A methionine in a surface loop, with a glutamate and a lysine close behind it, was the most distinctive residue of this site. Nearby ran a strand rich in lysine and arginine. The target was a transposase family protein from an Acholeplasmataceae bacterium, and the binder was a helical minibinder of 91 residues. All structures and effects on binding were computed, not measured.

Target sequence: MEELVRKLFGGTAYLAHWFEREELVLELESVQKEAECPHCKQKSSRVHSRYKRKFADLPIKGHPTRVILHCRKFFCDNPSCNHKAFTESFDFIKPMESKTERLISEVLKVSGNNSSRKAKAILEEEGIKISKATICNLKNKNC

Starting binder: GYLIAGIMDAAYNYPEPSDDLKNLAEEAKKAYGDPKKYEEAALKFAKAFLKAFGQEDKIEELEEEVEEESEAELKEYYQQMYDFIEDFINQ

Predicted structure:
Amino acid sequence: MEELVRKLFGGTAYLAHWFEREELVLELESVQKEAECPHCKQKSSRVHSRYKRKFADLPIKGHPTRVILHCRKFFCDNPSCNHKAFTESFDFIKPMESKTERLISEVLKVSGNNSSRKAKAILEEEGIKISKATICNLKNKNC
Amino acid sequence: GYLIAGIMDAAYNYPEPSDDLKNLAEEAKKAYGDPKKYEEAALKFAKAFLKAFGQEDKIEELEEEVEEESEAELKEYYQQMYDFIEDFINQ
Repeated sequence: MEELVRKLFGGTAYLAHWFEREELVLELESVQKEAECPHCKQKSSRVHSRYKRKFADLPIKGHPTRVILHCRKFFCDNPSCNHKAFTESFDFIKPMESKTERLISEVLKVSGNNSSRKAKAILEEEGIKISKATICNLKNKNC
Repeated sequence: GYLIAGIMDAAYNYPEPSDDLKNLAEEAKKAYGDPKKYEEAALKFAKAFLKAFGQEDKIEELEEEVEEESEAELKEYYQQMYDFIEDFINQ
């Protein structure tokens, strides 16, 4: 599990996993030593606070996968920046998203060749639970 | 779980919040002593926050999460949101 996490979720470390009704729940923590402010691009290693993110990834060994990630906010120490703090970023998921980049890519790939109704059915057979409305919204956002 | 992570990310990546958002945050803070009232106000704030930052598409997902999450998980999310609401008011 640790090597899989390192490969799929860069900058994180494995804490635990368990199953809830066929769903794999994967609990991770950030181990990034510093983070870059998205506004001024200055790096910080001063932790402001901690919080959890929850998001979906592609199925692992046929199991729908939900990730719980322990994240941090960092202080922005740049006196020229108007922002006091910012959330750390990760390559596998964008801010405000509940789905990994690779999960979004699979949804868009399937929906690019199918109606949203048919795409939903295909994705559910792959172990990806997603509403038709979310598929439509992802298509519109990424057109 | 998207309720808290998305909102927290937005607060530090977007322009200064509107008076309407500040008013909704203050209403949630005032309601904190009553769990039922607080949860209603916090959810209202979360939806308005998503809308104001161009993330209206996530409101349906947020509503689905509230319906699907266990009572214990929701309580944890609302507590994390309270910490965010206080930070939001004081920024």

That methionine was target M96. The binder's helix 1 reached both loop and strand, helix 4 met the loop and a target helix, and helix 5 faced the strand. Each mutant was built on the current lead, initially the starting binder, and compared with it. Below, mutated residues are always the binder's, and their contact partners the target's.

A10I+D57L changed an alanine resting on M96 and an aspartate that touched N137 and formed a salt bridge with K141. It ranked worse. The model could not place this mutant reliably, so crowding at M96 and the loss of a charge pair were only possible explanations.

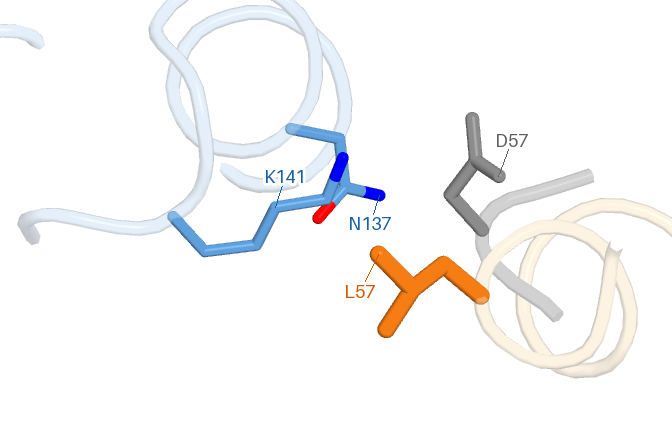
D57L beside target N137 and K141, with the old side chain gray, the new one orange and target residues blue. Throughout, dashed lines are the polar contacts of just the one model drawn; some don't hold up in repeat predictions, and the text doesn't count them.

Y14M+D57Q replaced the same aspartate along with a loop tyrosine that lay against M96. The ranking hardly moved. Q57 stayed on N137 without the salt bridge, and M14 grazed H83. Elsewhere, several hydrogen bonds disappeared while binder D87 paired with target K73, so gains and losses may have cancelled.

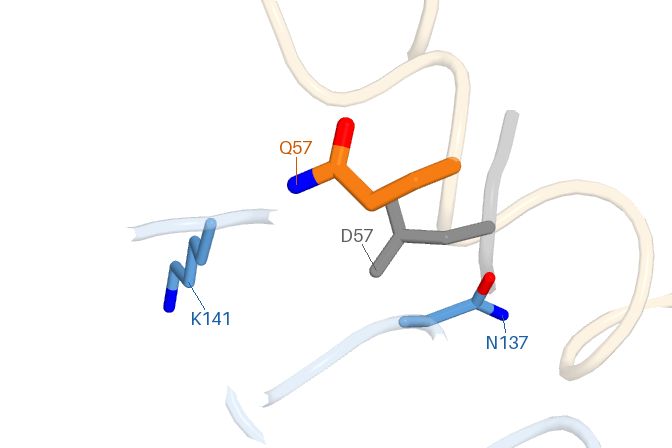
D57Q with target N137 and K141.

In A5S+Q55E, the alanine had only skimmed Y51, K52 and R53, while the glutamine had touched M96 and hydrogen-bonded to K141. This pair ranked better and became the current lead. S5 lay against R53 and hydrogen-bonded to the K54 backbone, E55 formed a salt bridge with K141, and binder G6 gained a backbone-to-backbone hydrogen bond with M96. A small hydroxyl suits an exposed strand backbone, and an acid suits a lysine, so either mutation could have helped.

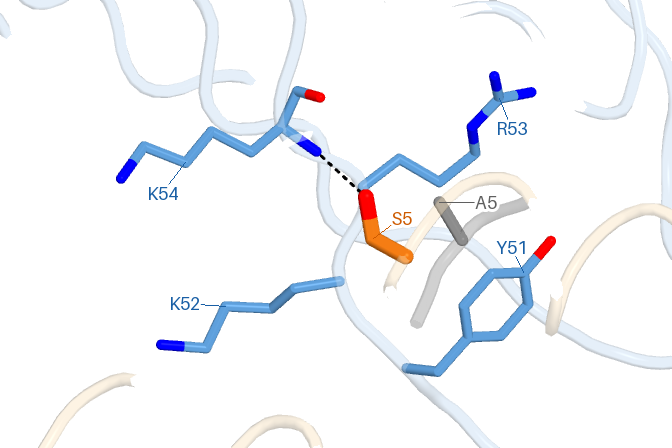
A5S beside target Y51, K52, R53 and K54.

I7L altered a helix 1 residue in marginal contact with M96. It ranked about the same and was not kept. Leucine made equally little contact, which probably left the interface much as it was.

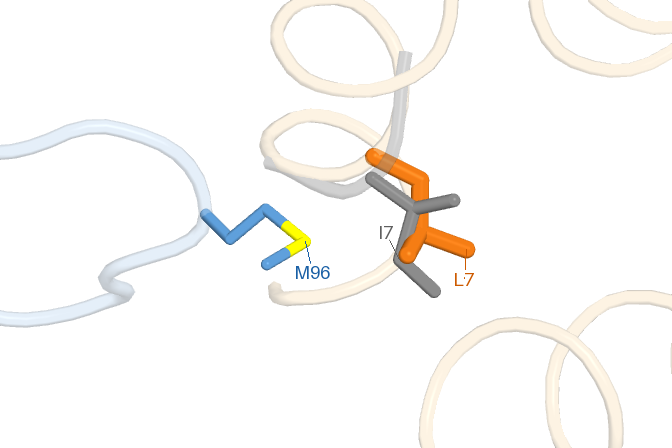
I7L near target M96.

F84E put an acid in helix 5, where phenylalanine had just brushed target K73. The mutant ranked better and was carried forward. E84 formed a salt bridge with K73, and binder D9 regained its packing against T87. In this background, the new charge pair was the likely benefit.

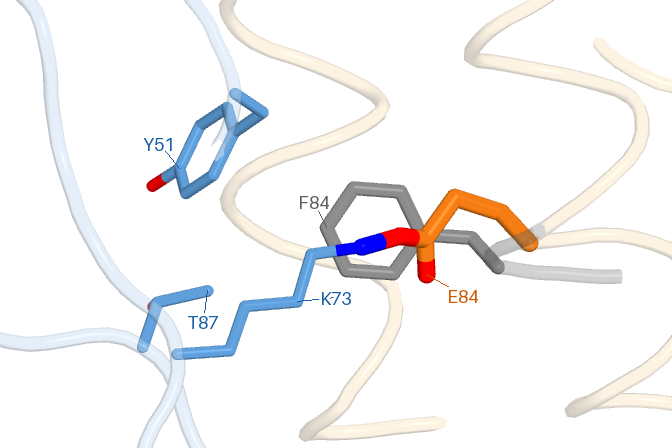
F84E with target Y51, K73 and T87.

D9I+E73F+Y77F removed three polar groups. D9 had hydrogen-bonded to Y51 and T87 and paired with R53, binder E73 had paired with K54 and R66, and Y77 had leaned on K54. The result ranked worse. I9 and F73 kept some packing but could make none of those polar bonds, and F77 had no stable contact. This basic, polar surface apparently needed more than hydrophobic cover.

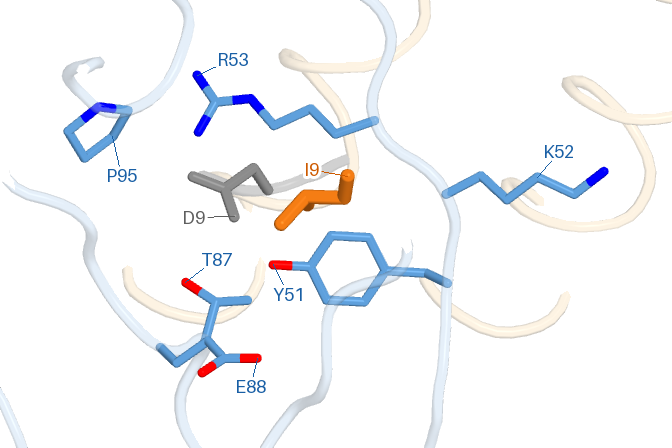
D9I among target Y51, R53, T87 and P95.

K58V+E76Y replaced two salt-bridging residues, K58 opposite E97 and E76 opposite K52. It ranked far worse, and no dependable binding pose emerged. Losing both charge pairs was a plausible cause, though valine is also a poor helix former.

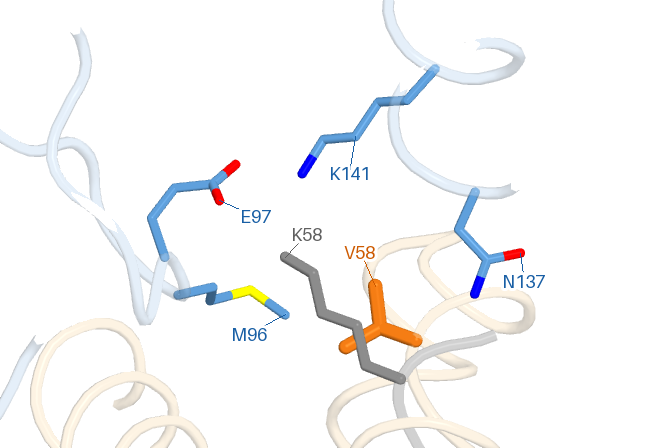
K58V with target M96, E97, N137 and K141.

N13Y+E84F enlarged an asparagine at the fringe of P38 and H39 and reverted the glutamate paired with K73. The combination ranked worse. Y13 settled against P38, while F84 found no lasting partner. The lost salt bridge may have outweighed the new packing, although contacts gained elsewhere made that reading uncertain.

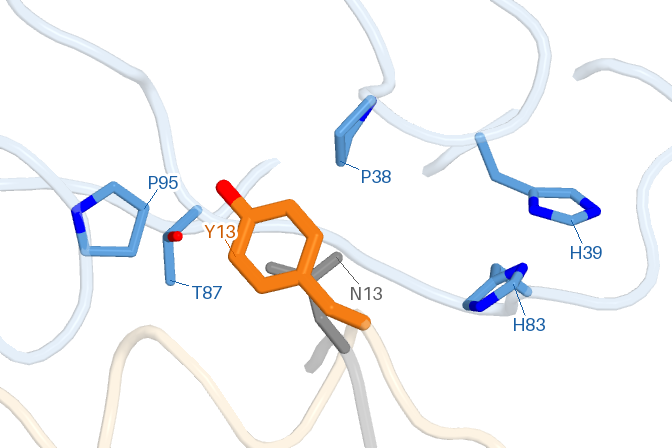
N13Y near target P38, H39 and P95.

F53I+E61Y+E76D changed the phenylalanine on M96, a glutamate bonded to S98 and K99, and the glutamate paired with K52. This one ranked far worse, with no trustworthy pose to inspect. Less cover for the methionine, a missing charge beside K99 and a shorter reach toward K52 could each have contributed.

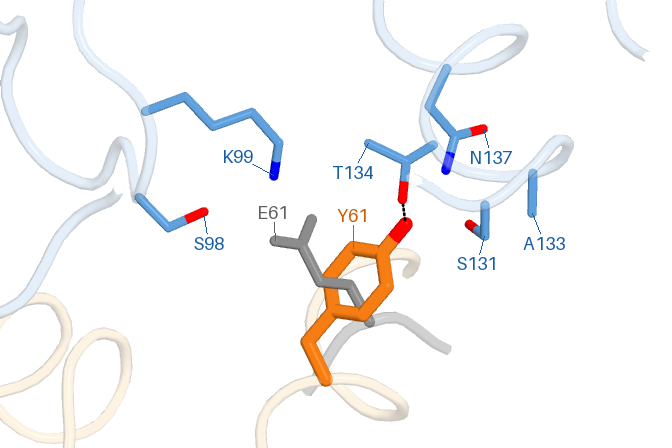
E61Y with target S98, K99, T134 and N137.

G6A+Q80M involved two residues hydrogen-bonded to target backbone, G6 at M96 and Q80 at K52, with Q80 also touching Y51. It ranked worse. A6 pressed against M96 and E97 without the backbone bond, M80 made only faint contacts, and binder F53 came off M96. Even a methyl group may have held helix 1 too far from the loop, but the loss of the glutamine's amide could also have mattered.

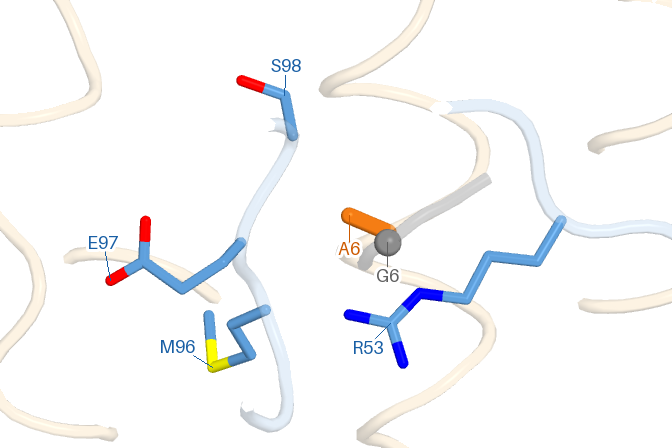
G6A beside target R53, M96, E97 and S98.

Before F53P+D57S+E60S, F53 had rested on M96, D57 had touched N137 and bonded to it through its backbone, and E60 had scarcely reached A133. The triple ranked far worse. Its placement was too uncertain to read contacts from, but proline could have both distorted helix 3 and uncovered the methionine.

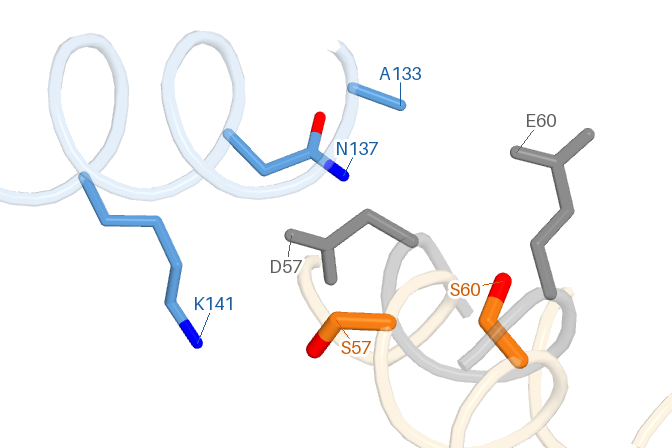
D57S and E60S, laid onto the earlier design's pose, with target A133, N137 and K141.

L3Y+K58Y put tyrosines in place of a leucine lightly touching M96 and S98 and the lysine paired with E97. It ranked far worse and gave no reliable pose. Two bulky rings may have crowded the loop just as its salt bridge was removed.

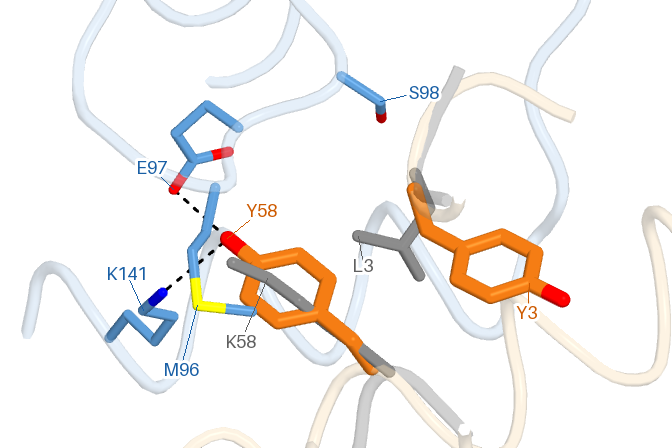
K58Y and L3Y around target M96, E97, S98 and K141.

K58L+E84M exchanged the partners of E97 and K73 for hydrophobic residues. The mutant ranked far worse. L58 only grazed M96, M84 made no consistent contact, and binder E55 lost its packing on M96. Valine, tyrosine and leucine at position 58 had now all accompanied large drops, suggesting that the lysine mattered, though it was never changed alone.

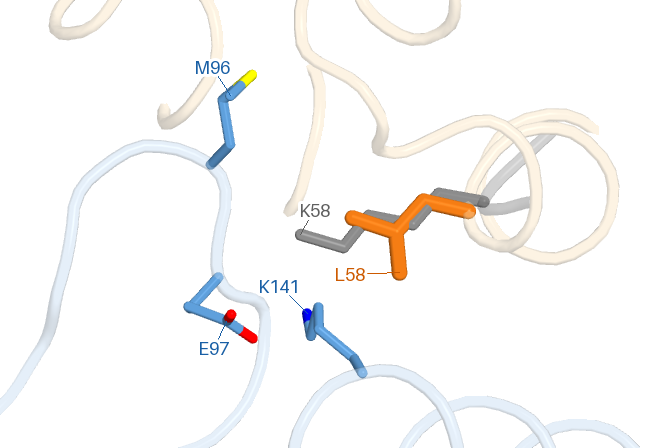
K58L with target M96, E97 and K141.

F53I+Y77K replaced the aromatic rings lying on M96 and K54. It ranked far worse, and the model settled on no clear arrangement. Isoleucine may have covered the methionine poorly, and the new lysine would have faced an already positive strand.

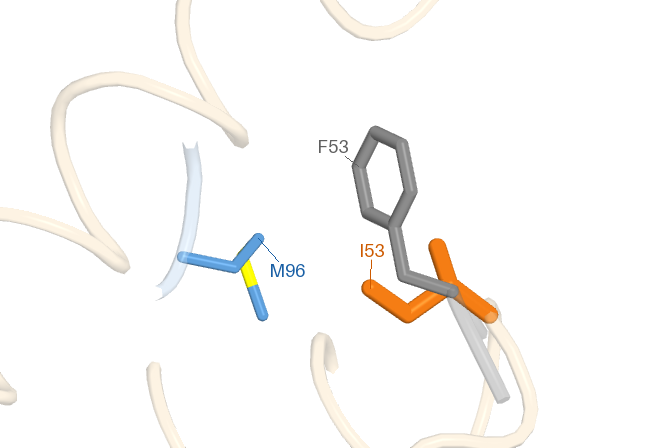
F53I beside target M96.

L50R+F53Y+D87N changed a leucine at the edge of M96, the phenylalanine against it, and an aspartate in slight contact with H48. This set also ranked far worse. With no credible pose, the cause could only be inferred: a charge and a hydroxyl probably suited the methionine's hydrophobic surroundings badly.

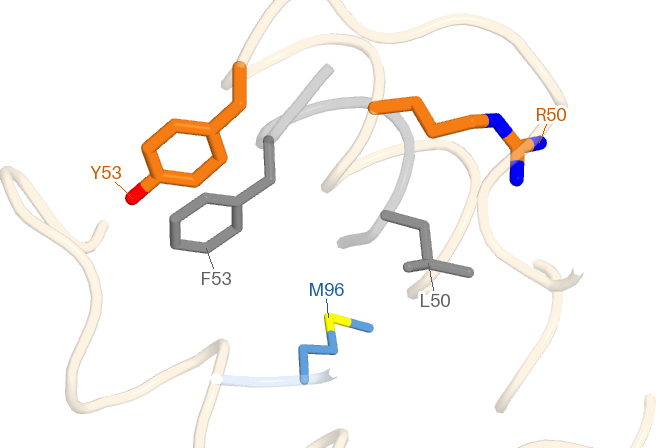
L50R and F53Y around target M96.

S5E+A72E replaced the serine that touched R53 and bonded to the K54 backbone, plus an alanine with no regular target contact. It ranked about level, so the current lead stayed. E5 kept the backbone bond and lay against K54, while E72 remained unengaged. Neither acid formed a salt bridge, which may be why the extra charge added nothing.

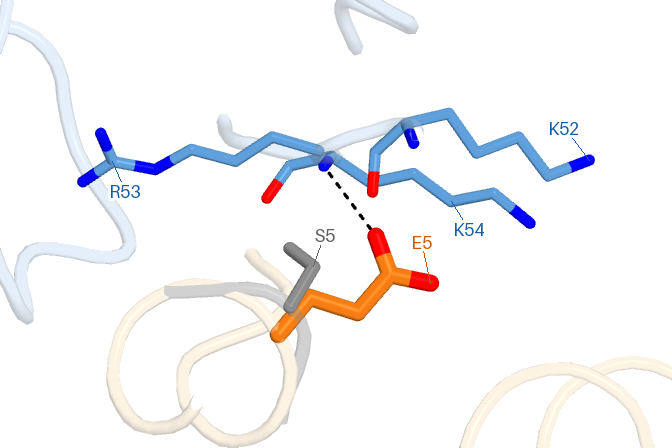
S5E along target K52, R53 and K54.

N13Y+E84F+I85L revisited the asparagine near P38 and H39 and the glutamate paired with K73, and also changed an isoleucine with no persistent target contact. It ranked far better and became the current lead. Y13 lay against both P38 and P95, a good match because aromatic rings stack well on proline. Binder L3 gained packing on S98, and the backbone of binder Y12 bonded to H39.

Only I85L separated this mutant from N13Y+E84F, which had ranked worse, so it made the difference in that background. Yet neither L85 nor F84 held a target contact, and the contacts did not explain how it acted. A shift in the binder's internal packing was one possibility.

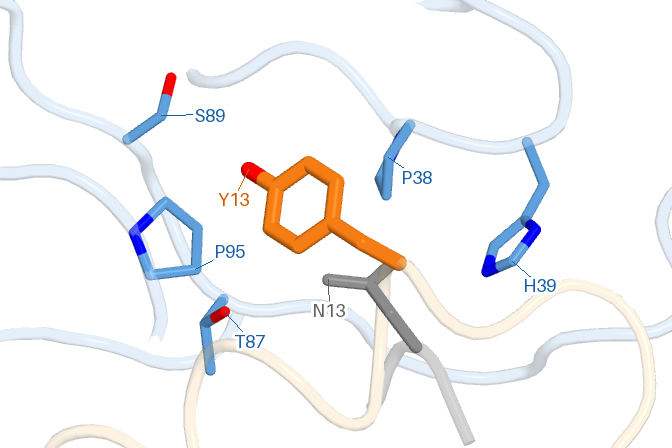
N13Y with target P38, H39, T87, S89 and P95.

G1Y+E60F placed rings at two positions that had only brushed K54 and A133. It ranked far worse. Both rings did pack against those residues, but binder E69 lost its salt bridge with K54, Y77 its contact with K52, and Q91 its hydrogen bond to H83. The added bulk seemed to displace more useful interactions.

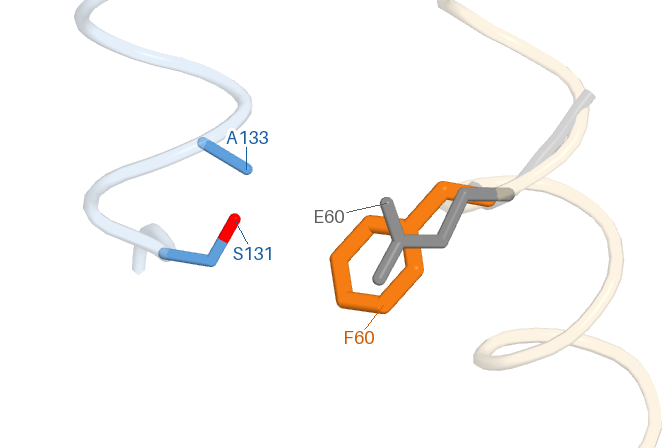
E60F near target S131 and A133.

The best design overall was A5S+N13Y+Q55E+I85L, with position 84 back at its original phenylalanine. It ranked far better than the start, and its interface was predicted with confidence.

Final binder: GYLISGIMDAAYYYPEPSDDLKNLAEEAKKAYGDPKKYEEAALKFAKAFLKAFGEEDKIEELEEEVEEESEAELKEYYQQMYDFLEDFINQ

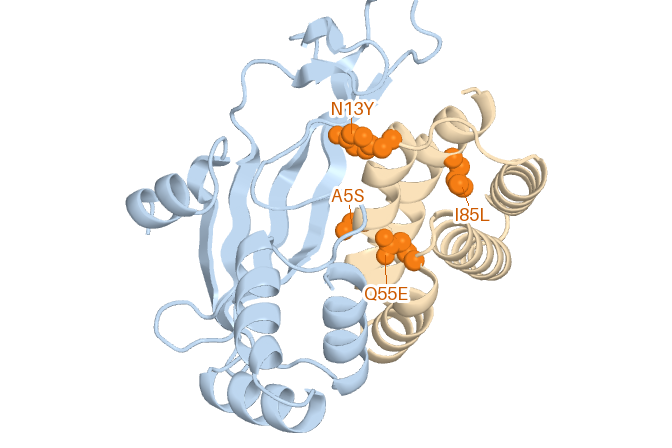
The final complex, with the target pale blue, the binder pale orange and side chains that differ from the start as orange spheres.

Taken together, the predictions favored a close hydrophobic enclosure for target M96, built from binder A10, F49, L50 and F53, with glycine at position 6 letting the backbones meet. Around it they favored matched charges: lysine at 58 for target E97, glutamate at 61 for K99, and acids at 55 and 57 for K141. The basic strand was served by aspartate at 9, glutamates at 69, 73 and 76, tyrosine at 77, and polar residues at 5 and 80 that could bond to its backbone. Tyrosine at 12 covered target A85 and F86, and tyrosine at 13 on the two prolines was favored when leucine occupied 85.

The predictions disfavored mutants that replaced binder F53 or K58, added bulk or polarity around the methionine, or traded salt bridges for hydrophobic side chains, although the bridge at 84 proved dispensable. Those warnings all came from combined mutations, so they apply more firmly to the pattern than to any single position.